Interviewer: What is the target?

Designer: An FAD-dependent sensor of blue light from Comamonas, possibly just one domain of it.

Interviewer: And where does our nanobody sit? Here are the sequences, each numbered sequentially, without an antibody numbering scheme.

Target: MSTASALHAFLYCSVFEPSQPVECVGDIVRTSREKNLHLGLTGILIFDGSRFCQYLEGPAQKLEDVLTSIKKDQRHMDVKLQLHGPMQAERKFKGWSIAYAEVDEEISLAQMSTASGNDALLYLNDLLPSLDLC

Starting nanobody: EVQLVESGGGLVQAGGSLRLSCAASGFTSSINIGTWYRQAPGKEREWVAAIYSDGTTYYADSVKGRFTISRDNSKNTVYLQMNSLKPEDTAVYYCNVFDRGRSSPLNYYWGQGTQVTVSS

The predicted pose of the binder on its target:
């Protein structure tokens, strides 16, 4: 019916690079919003004080270009790609070129980082209602 | 408002020890990341050590095995135990902390620094 390209998504967790000053997290959010808007990507970035978790969705080729850049980014390390491929549903984050949330120590992304595939998505979905998105 | 005060610096002979403290006031939550940097006269700021929210620690190669970073969340304080000090450790030491925001989602604070001088 539609000739529109299928949406893809990825989810990864990583560790913030310890030699970087923590204010670079703000720089990451700011530049990601501008870039994602122009590329038609939507998603969320979560930071817990040591780890990032990011879910992005959008056109497959643009998503791949961004993922390549993420893997090369020196502001984090130990990137673990836990989900990557076509989406079976509509966008989860319509209107958010990147939503941003910080979580406290009791909600650790370390546990999420050990999940894979759909389990990682379920963990994210369970976490979402408790997040203060900005 | 949040303030960071570094203390514990001073003059010490090579081979000696110092313990630096970075005390946060005005925090209503625990410190998420604590980091130490140092800057010698005429040089760029250099990262020294970090302690993350999960307790994991990281060290620059130049201090590994000699320095230990730690924190006491009940006192909102980050420490740097510096042993086997060398003249090249002479610098102003700065702490940098990240706190989960209450009025801002990205709360980063720097101290004003404490001088460490290691004589040979």

Designer: It covers the target's loop around Pro18, a helix carrying Val22 and Glu23, the turn at Asp48 and Gly49, and a strand carrying Tyr100. All structures and binding effects here are computed, not measured. Each step is compared with the template, the best design so far.

Interviewer: We begin with asparagine 32 to histidine in CDR1 and arginine 100 to valine in CDR3. The asparagine grazes the target's Asp48, Gly49 and Glu105, and the arginine lies against its Glu102 and Val103.

Designer: The pair outperforms in silico and becomes the template. The histidine finds no lasting partner, while the valine rests on the target's Tyr100. A compact hydrophobic group may suit that ring, though neither swap is isolated.

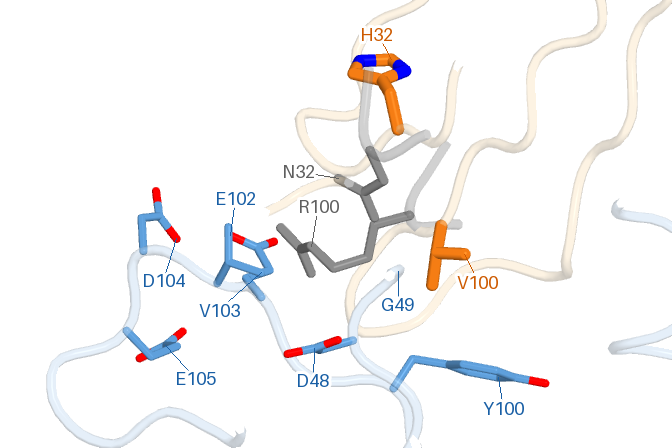
Arginine 100 to valine and asparagine 32 to histidine near target Asp48, Tyr100 and Glu102, with old side chains gray, new ones orange and target residues blue. Throughout, dashed lines are the polar contacts of just the one model drawn; only those that persist from model to model count as bonds in the text.

Interviewer: What about tyrosine 58 to aspartate in CDR2, with tyrosine 108 to aspartate in CDR3?

Designer: The first ring covers the target's Pro18 and Met77, the second its Val22 and Glu23. The predicted loss is large, and the nanobody can't be placed reliably. Aspartate probably covers nonpolar surface poorly, and Glu23 may repel it.

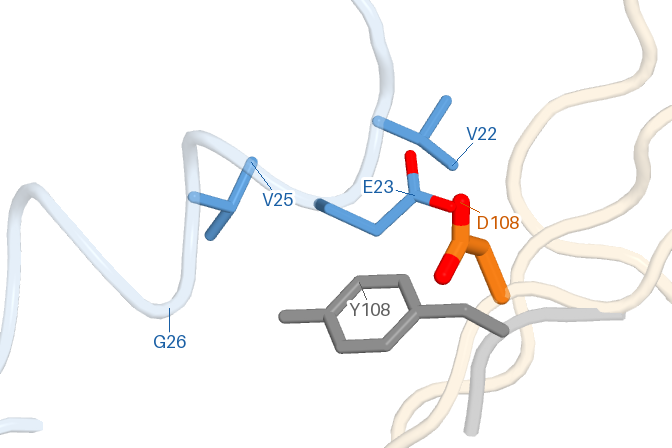
Tyrosine 108 to aspartate, overlaid on the earlier pose, beside target Val22 and Glu23.

Interviewer: Then isoleucine 33 to threonine in CDR1 and phenylalanine 98 to tyrosine in CDR3. Both old residues touch the target's Val22 and Phe47; the isoleucine also meets Phe16 and Gly49, the phenylalanine Val25.

Designer: Predicted binding is stronger, so both carry forward. The threonine only skims Gly49, but the tyrosine keeps Val22 and hydrogen-bonds to the Gly49 backbone. The binder's His32 takes over from its Ser53 in bonding to the target's Asp48 backbone. Perhaps the smaller threonine makes room for the tyrosine's hydroxyl.

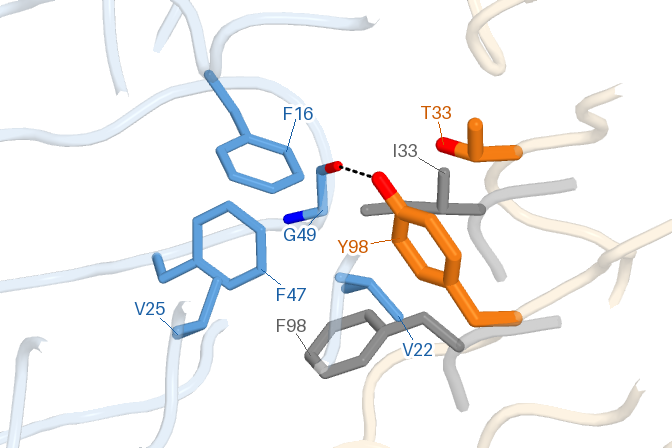
Phenylalanine 98 to tyrosine and isoleucine 33 to threonine, with target Val22, Phe47 and Gly49.

Interviewer: How do valine 100 to histidine and leucine 106 to valine fare in CDR3?

Designer: The original valine touches the target's Asp48 and Tyr100, and the leucine nestles among its Val22, Val25, Phe47 and Tyr100. The variant underperforms badly in silico. The pose shifts, the histidine moves toward target residues Glu102 to Asp104, and the new valine misses Val22 and Phe47. The binder's Tyr98 also loses its backbone bond. The hydrophobic fit seems to be disturbed.

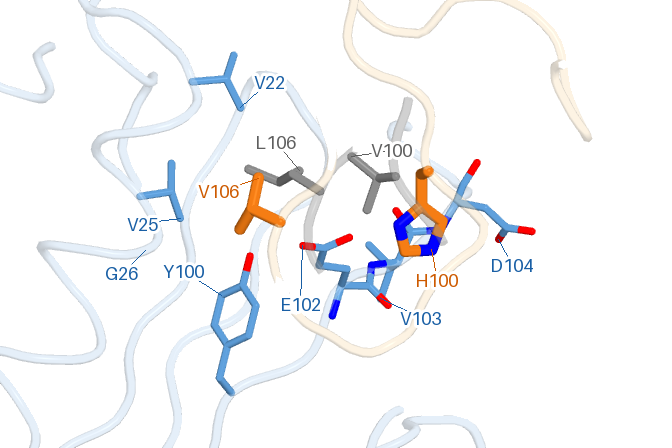
Valine 100 to histidine and leucine 106 to valine, with target Val25, Tyr100 and Val103.

Interviewer: Take histidine 32 to tyrosine, tyrosine 58 to arginine and, in CDR3, serine 103 to tryptophan. The histidine bonds to the target's Asp48 turn, the tyrosine covers Pro18 and Met77, and the serine brushes Asp132.

Designer: The predicted effect is strongly negative. No dependable pose emerges, so contacts can't explain it. Added bulk or the missing ring at 58 could be responsible.

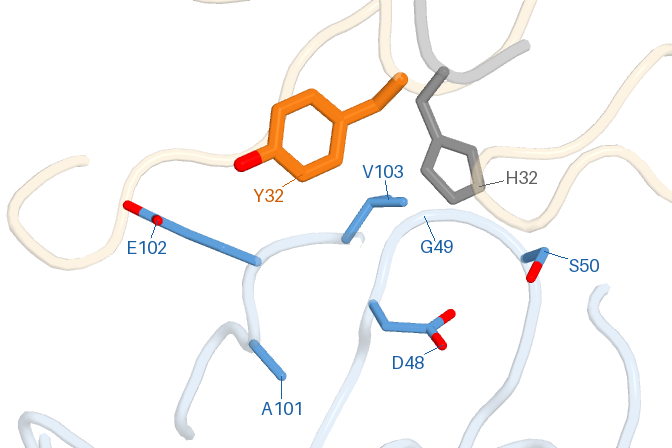
Histidine 32 to tyrosine beside target Asp48, Gly49 and Ser50.

Interviewer: And histidine 32 to asparagine, threonine 33 to leucine and tyrosine 98 to valine?

Designer: All start at the target's Asp48 and Gly49 turn, the histidine and tyrosine bonding to its backbone and the threonine hardly touching. Together the swaps give a predicted loss. Asparagine keeps the Asp48 bond and leucine adds little. Valine still meets Val22 but can't bond to Gly49, which may be the cost.

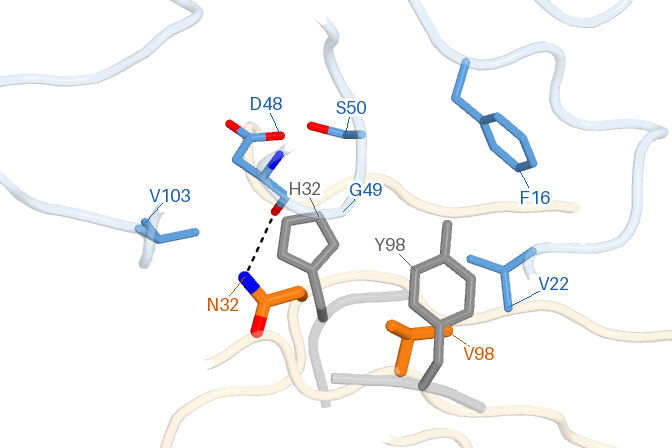
Histidine 32 to asparagine and tyrosine 98 to valine, with target Val22, Asp48 and Gly49.

Interviewer: Suppose we make histidine 32 to phenylalanine and, in CDR3, arginine 102 to methionine and leucine 106 to methionine. The histidine holds the target's Asp48, the arginine lightly touches Glu102 and its surroundings, and the leucine fills the Val22 and Val25 patch.

Designer: Predicted binding is essentially unchanged, and the template stays. Phenylalanine drifts out of contact, the binder's Met102 leans on the target's Glu102, and its Met106 keeps the leucine's partners. A flexible hydrophobic chain seems acceptable at 106, and the bond from 32 looks dispensable here.

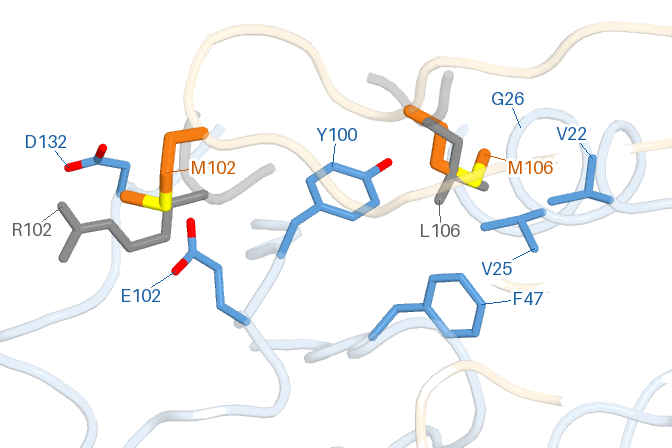
Leucine 106 to methionine and arginine 102 to methionine, with target Val22, Val25, Phe47 and Glu102.

Interviewer: What of tyrosine 52 to isoleucine in CDR2, with glycine 101 to alanine and serine 103 to arginine in CDR3?

Designer: The tyrosine bonds to the target's Phe16 backbone and lies against Pro18 and Ser50; the glycine and serine just graze its Tyr100 and Asp132. Predicted binding is much weaker. Isoleucine keeps only Ser50, and alanine adds little. Arginine forms a salt bridge with Asp132, which apparently can't offset the lost ring and bond.

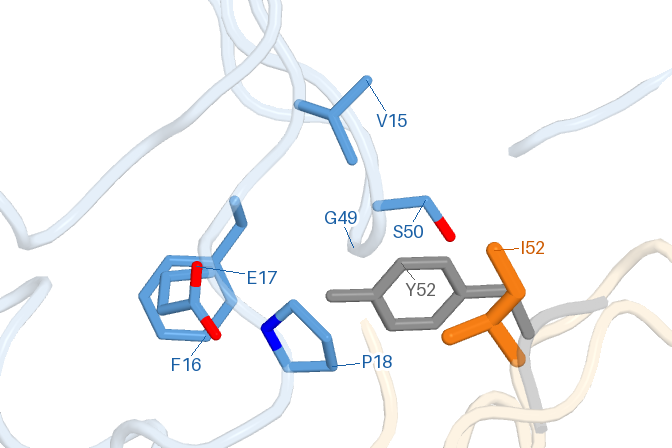
Tyrosine 52 to isoleucine, with target Phe16, Pro18 and Ser50.

Interviewer: Now tyrosine 52 to tryptophan, tyrosine 58 to arginine and tyrosine 108 to arginine. The first two flank the target's Pro18, and the third spans Val22 and Glu23.

Designer: That brings a large predicted loss. Tryptophan touches Val15 and Ser50 but loses Pro18 and the Phe16 bond. The binder's Arg58 gives up Met77, and its Arg108 pairs with Glu23 but leaves Val22. Charge pairing seems a poor trade for those snug contacts.

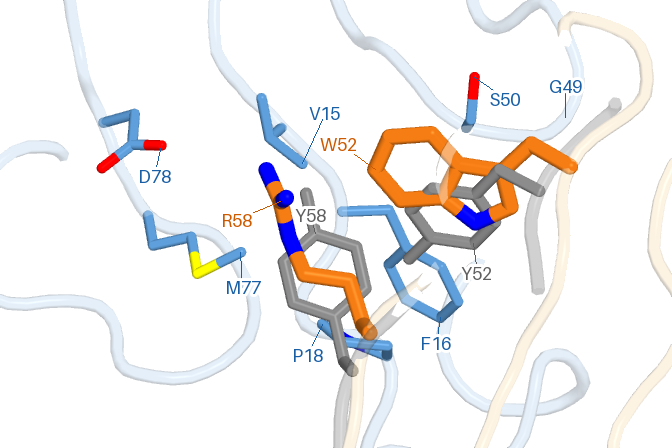
Tyrosine 52 to tryptophan and tyrosine 58 to arginine, with target Val15, Pro18 and Met77.

Interviewer: What happens with tyrosine 98 to phenylalanine and proline 105 to glutamine in CDR3?

Designer: The tyrosine bonds to the target's Gly49, while the proline has no regular partner. The design underperforms in silico by a wide margin. Phenylalanine touches Val22, Phe47 and Gly49 but lacks the bonding hydroxyl, and glutamine merely brushes the target's Tyr100. The missing bond may matter, as may a looser loop.

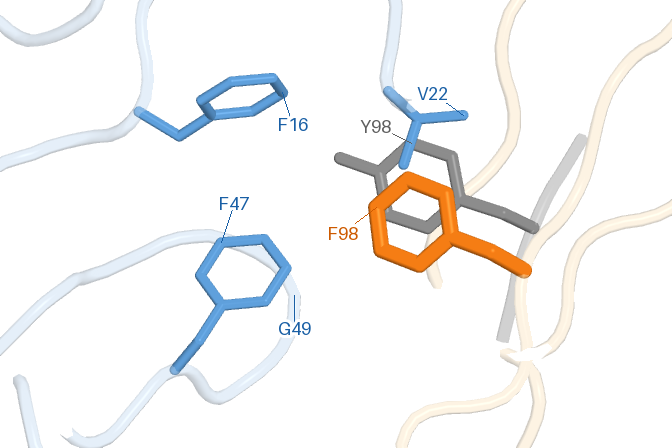
Tyrosine 98 to phenylalanine, with target Val22, Phe47 and Gly49.

Interviewer: Consider tyrosine 58 to leucine, leucine 106 to arginine and tyrosine 108 to phenylalanine. The old residues cover the target's Pro18 and Met77, its Val25 patch, and its Val22 and Glu23, respectively.

Designer: The predicted effect is heavily negative, with no trustworthy placement. Pushing arginine's charge into a hydrophobic patch is a plausible cause, though the other swaps may contribute.

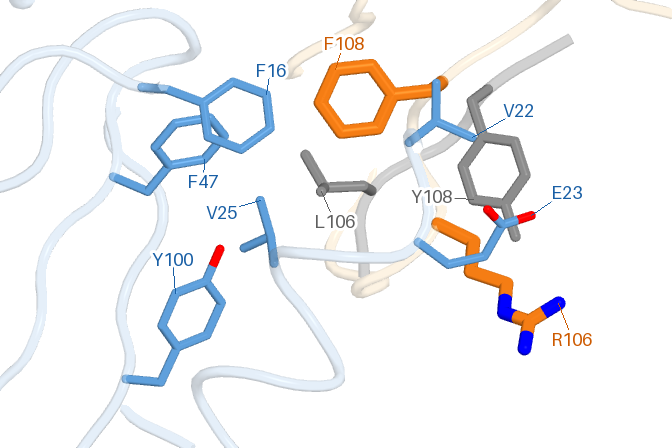
Tyrosine 108 to phenylalanine and leucine 106 to arginine, with target Val22, Glu23 and Val25.

Interviewer: And tyrosine 98 to phenylalanine with arginine 102 to alanine? The tyrosine has its bond to the target's Gly49, and the arginine only glancing contacts.

Designer: Predicted binding is weaker. Alanine stays peripheral and phenylalanine again can't make the bond. The binder's Thr33 picks up Gly49 instead, but its His32 lets go of Asp48. This points to the hydroxyl at 98 again, without isolating it.

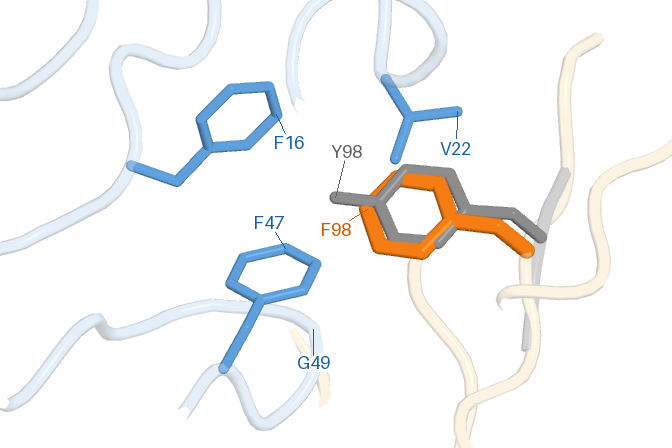
Tyrosine 98 to phenylalanine beside target Phe16, Val22 and Gly49.

Interviewer: How about histidine 32 to asparagine and valine 100 to arginine?

Designer: Both sit against the target's Asp48, and the valine also touches its Tyr100. The result is a steep predicted loss. Asparagine keeps the backbone bond, but arginine leaves the target's Tyr100 and just skims its Val103, and the binder's Tyr98 loses its Gly49 bond. As with histidine earlier, a larger polar residue seems ill suited to position 100.

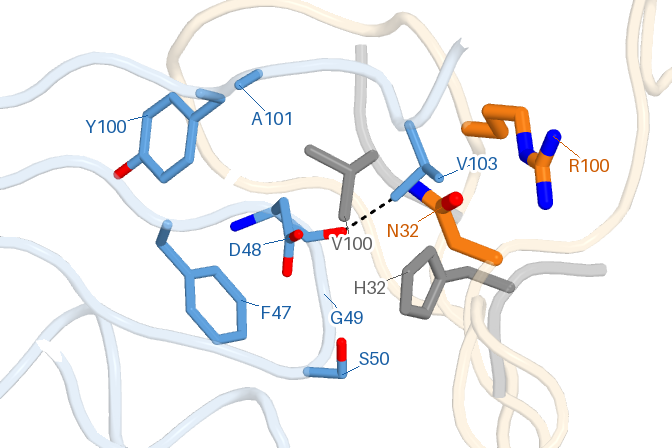
Valine 100 to arginine and histidine 32 to asparagine, with target Asp48, Tyr100 and Val103.

Interviewer: Then tyrosine 52 to glycine, serine 103 to aspartate and leucine 106 to isoleucine. The tyrosine grips the target's Pro18 loop, the serine grazes Asp132, and the leucine reaches from Val22 to Tyr100.

Designer: This set underperforms severely in silico. Glycine and aspartate fall out of contact. Isoleucine keeps most of the patch and gains a backbone bond to the target's Glu102, but loses its Tyr100. Removing the ring at 52 is probably the main cost.

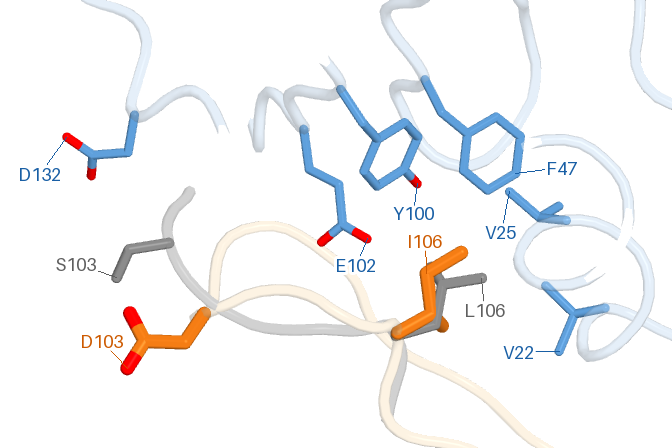
Leucine 106 to isoleucine and serine 103 to aspartate, with target Val25, Tyr100 and Asp132.

Interviewer: What about arginine 102 to proline, proline 105 to phenylalanine and tyrosine 108 to glutamate?

Designer: The arginine and proline contribute little contact, while the tyrosine lies on the target's Val22 and Glu23. Predicted binding is far weaker, and the pose is too uncertain to read. Glutamate may repel Glu23, and relocating a proline may distort CDR3.

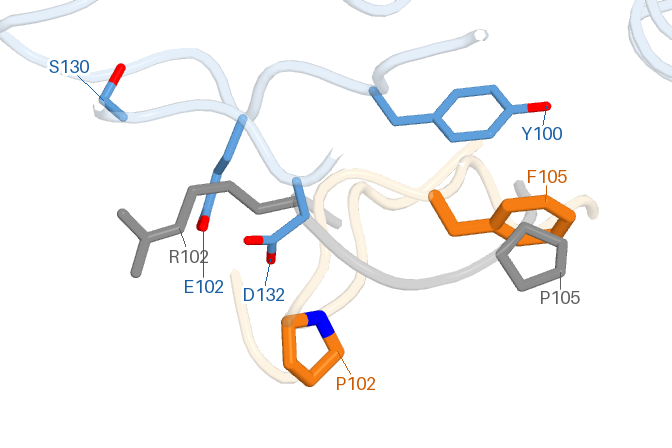
Arginine 102 to proline and proline 105 to phenylalanine, overlaid on the earlier pose, near target Tyr100 and Asp132.

Interviewer: Take histidine 32 to asparagine, proline 105 to tyrosine and tyrosine 108 to asparagine. The histidine bonds to the target's Asp48, the proline is unengaged, and the tyrosine covers Val22 and Glu23.

Designer: That yields a predicted gain and a new template. The binder's Asn32 keeps the backbone bond, its Tyr105 settles against the target's Tyr100 and Cys134, and its Asn108 retains Val22 while hydrogen-bonding to Glu23. The added ring contact and uncharged donor may both help.

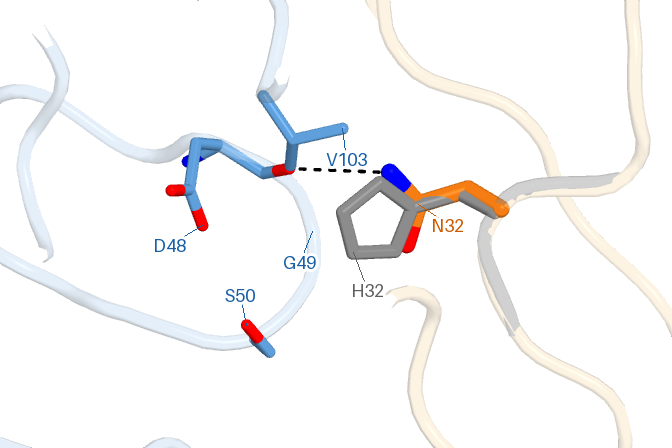
Histidine 32 to asparagine beside target Asp48, Gly49 and Ser50.

Interviewer: Which design is best overall?

Designer: That last template, which far outperforms the start in silico and has a confidently predicted interface. It carries Thr33, Tyr98, Val100, Tyr105 and Asn108, with position 32 back to asparagine.

Final nanobody: EVQLVESGGGLVQAGGSLRLSCAASGFTSSINTGTWYRQAPGKEREWVAAIYSDGTTYYADSVKGRFTISRDNSKNTVYLQMNSLKPEDTAVYYCNVYDVGRSSYLNNYWGQGTQVTVSS

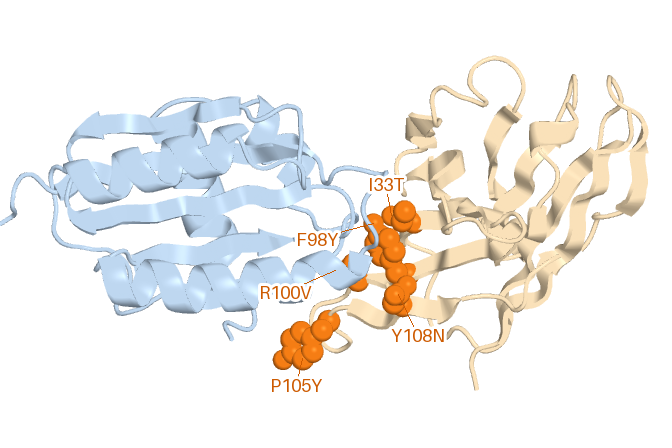
The final complex, with the target pale blue, the binder pale orange and side chains that differ from the start as orange spheres.

Interviewer: So what does this target want?

Designer: The swaps came in groups, so individual roles are inferred. The predictions favor binder tyrosines at 52 and 58 around the target's Pro18, and another at 98 to bond with the Gly49 backbone. They favor compact valine at 100 and tyrosine at 105 against the target's Tyr100, leucine or methionine at 106 on its Val22 and Val25, and asparagine at 108 beside Glu23. The framework's Trp47 and Trp110, never varied, bond to the target's Pro18 backbone and Glu23.

They disfavor replacing the tyrosines at 52, 58 or 98, large polar residues at 100, and charge at 106 or 108, even when a change brings a new salt bridge.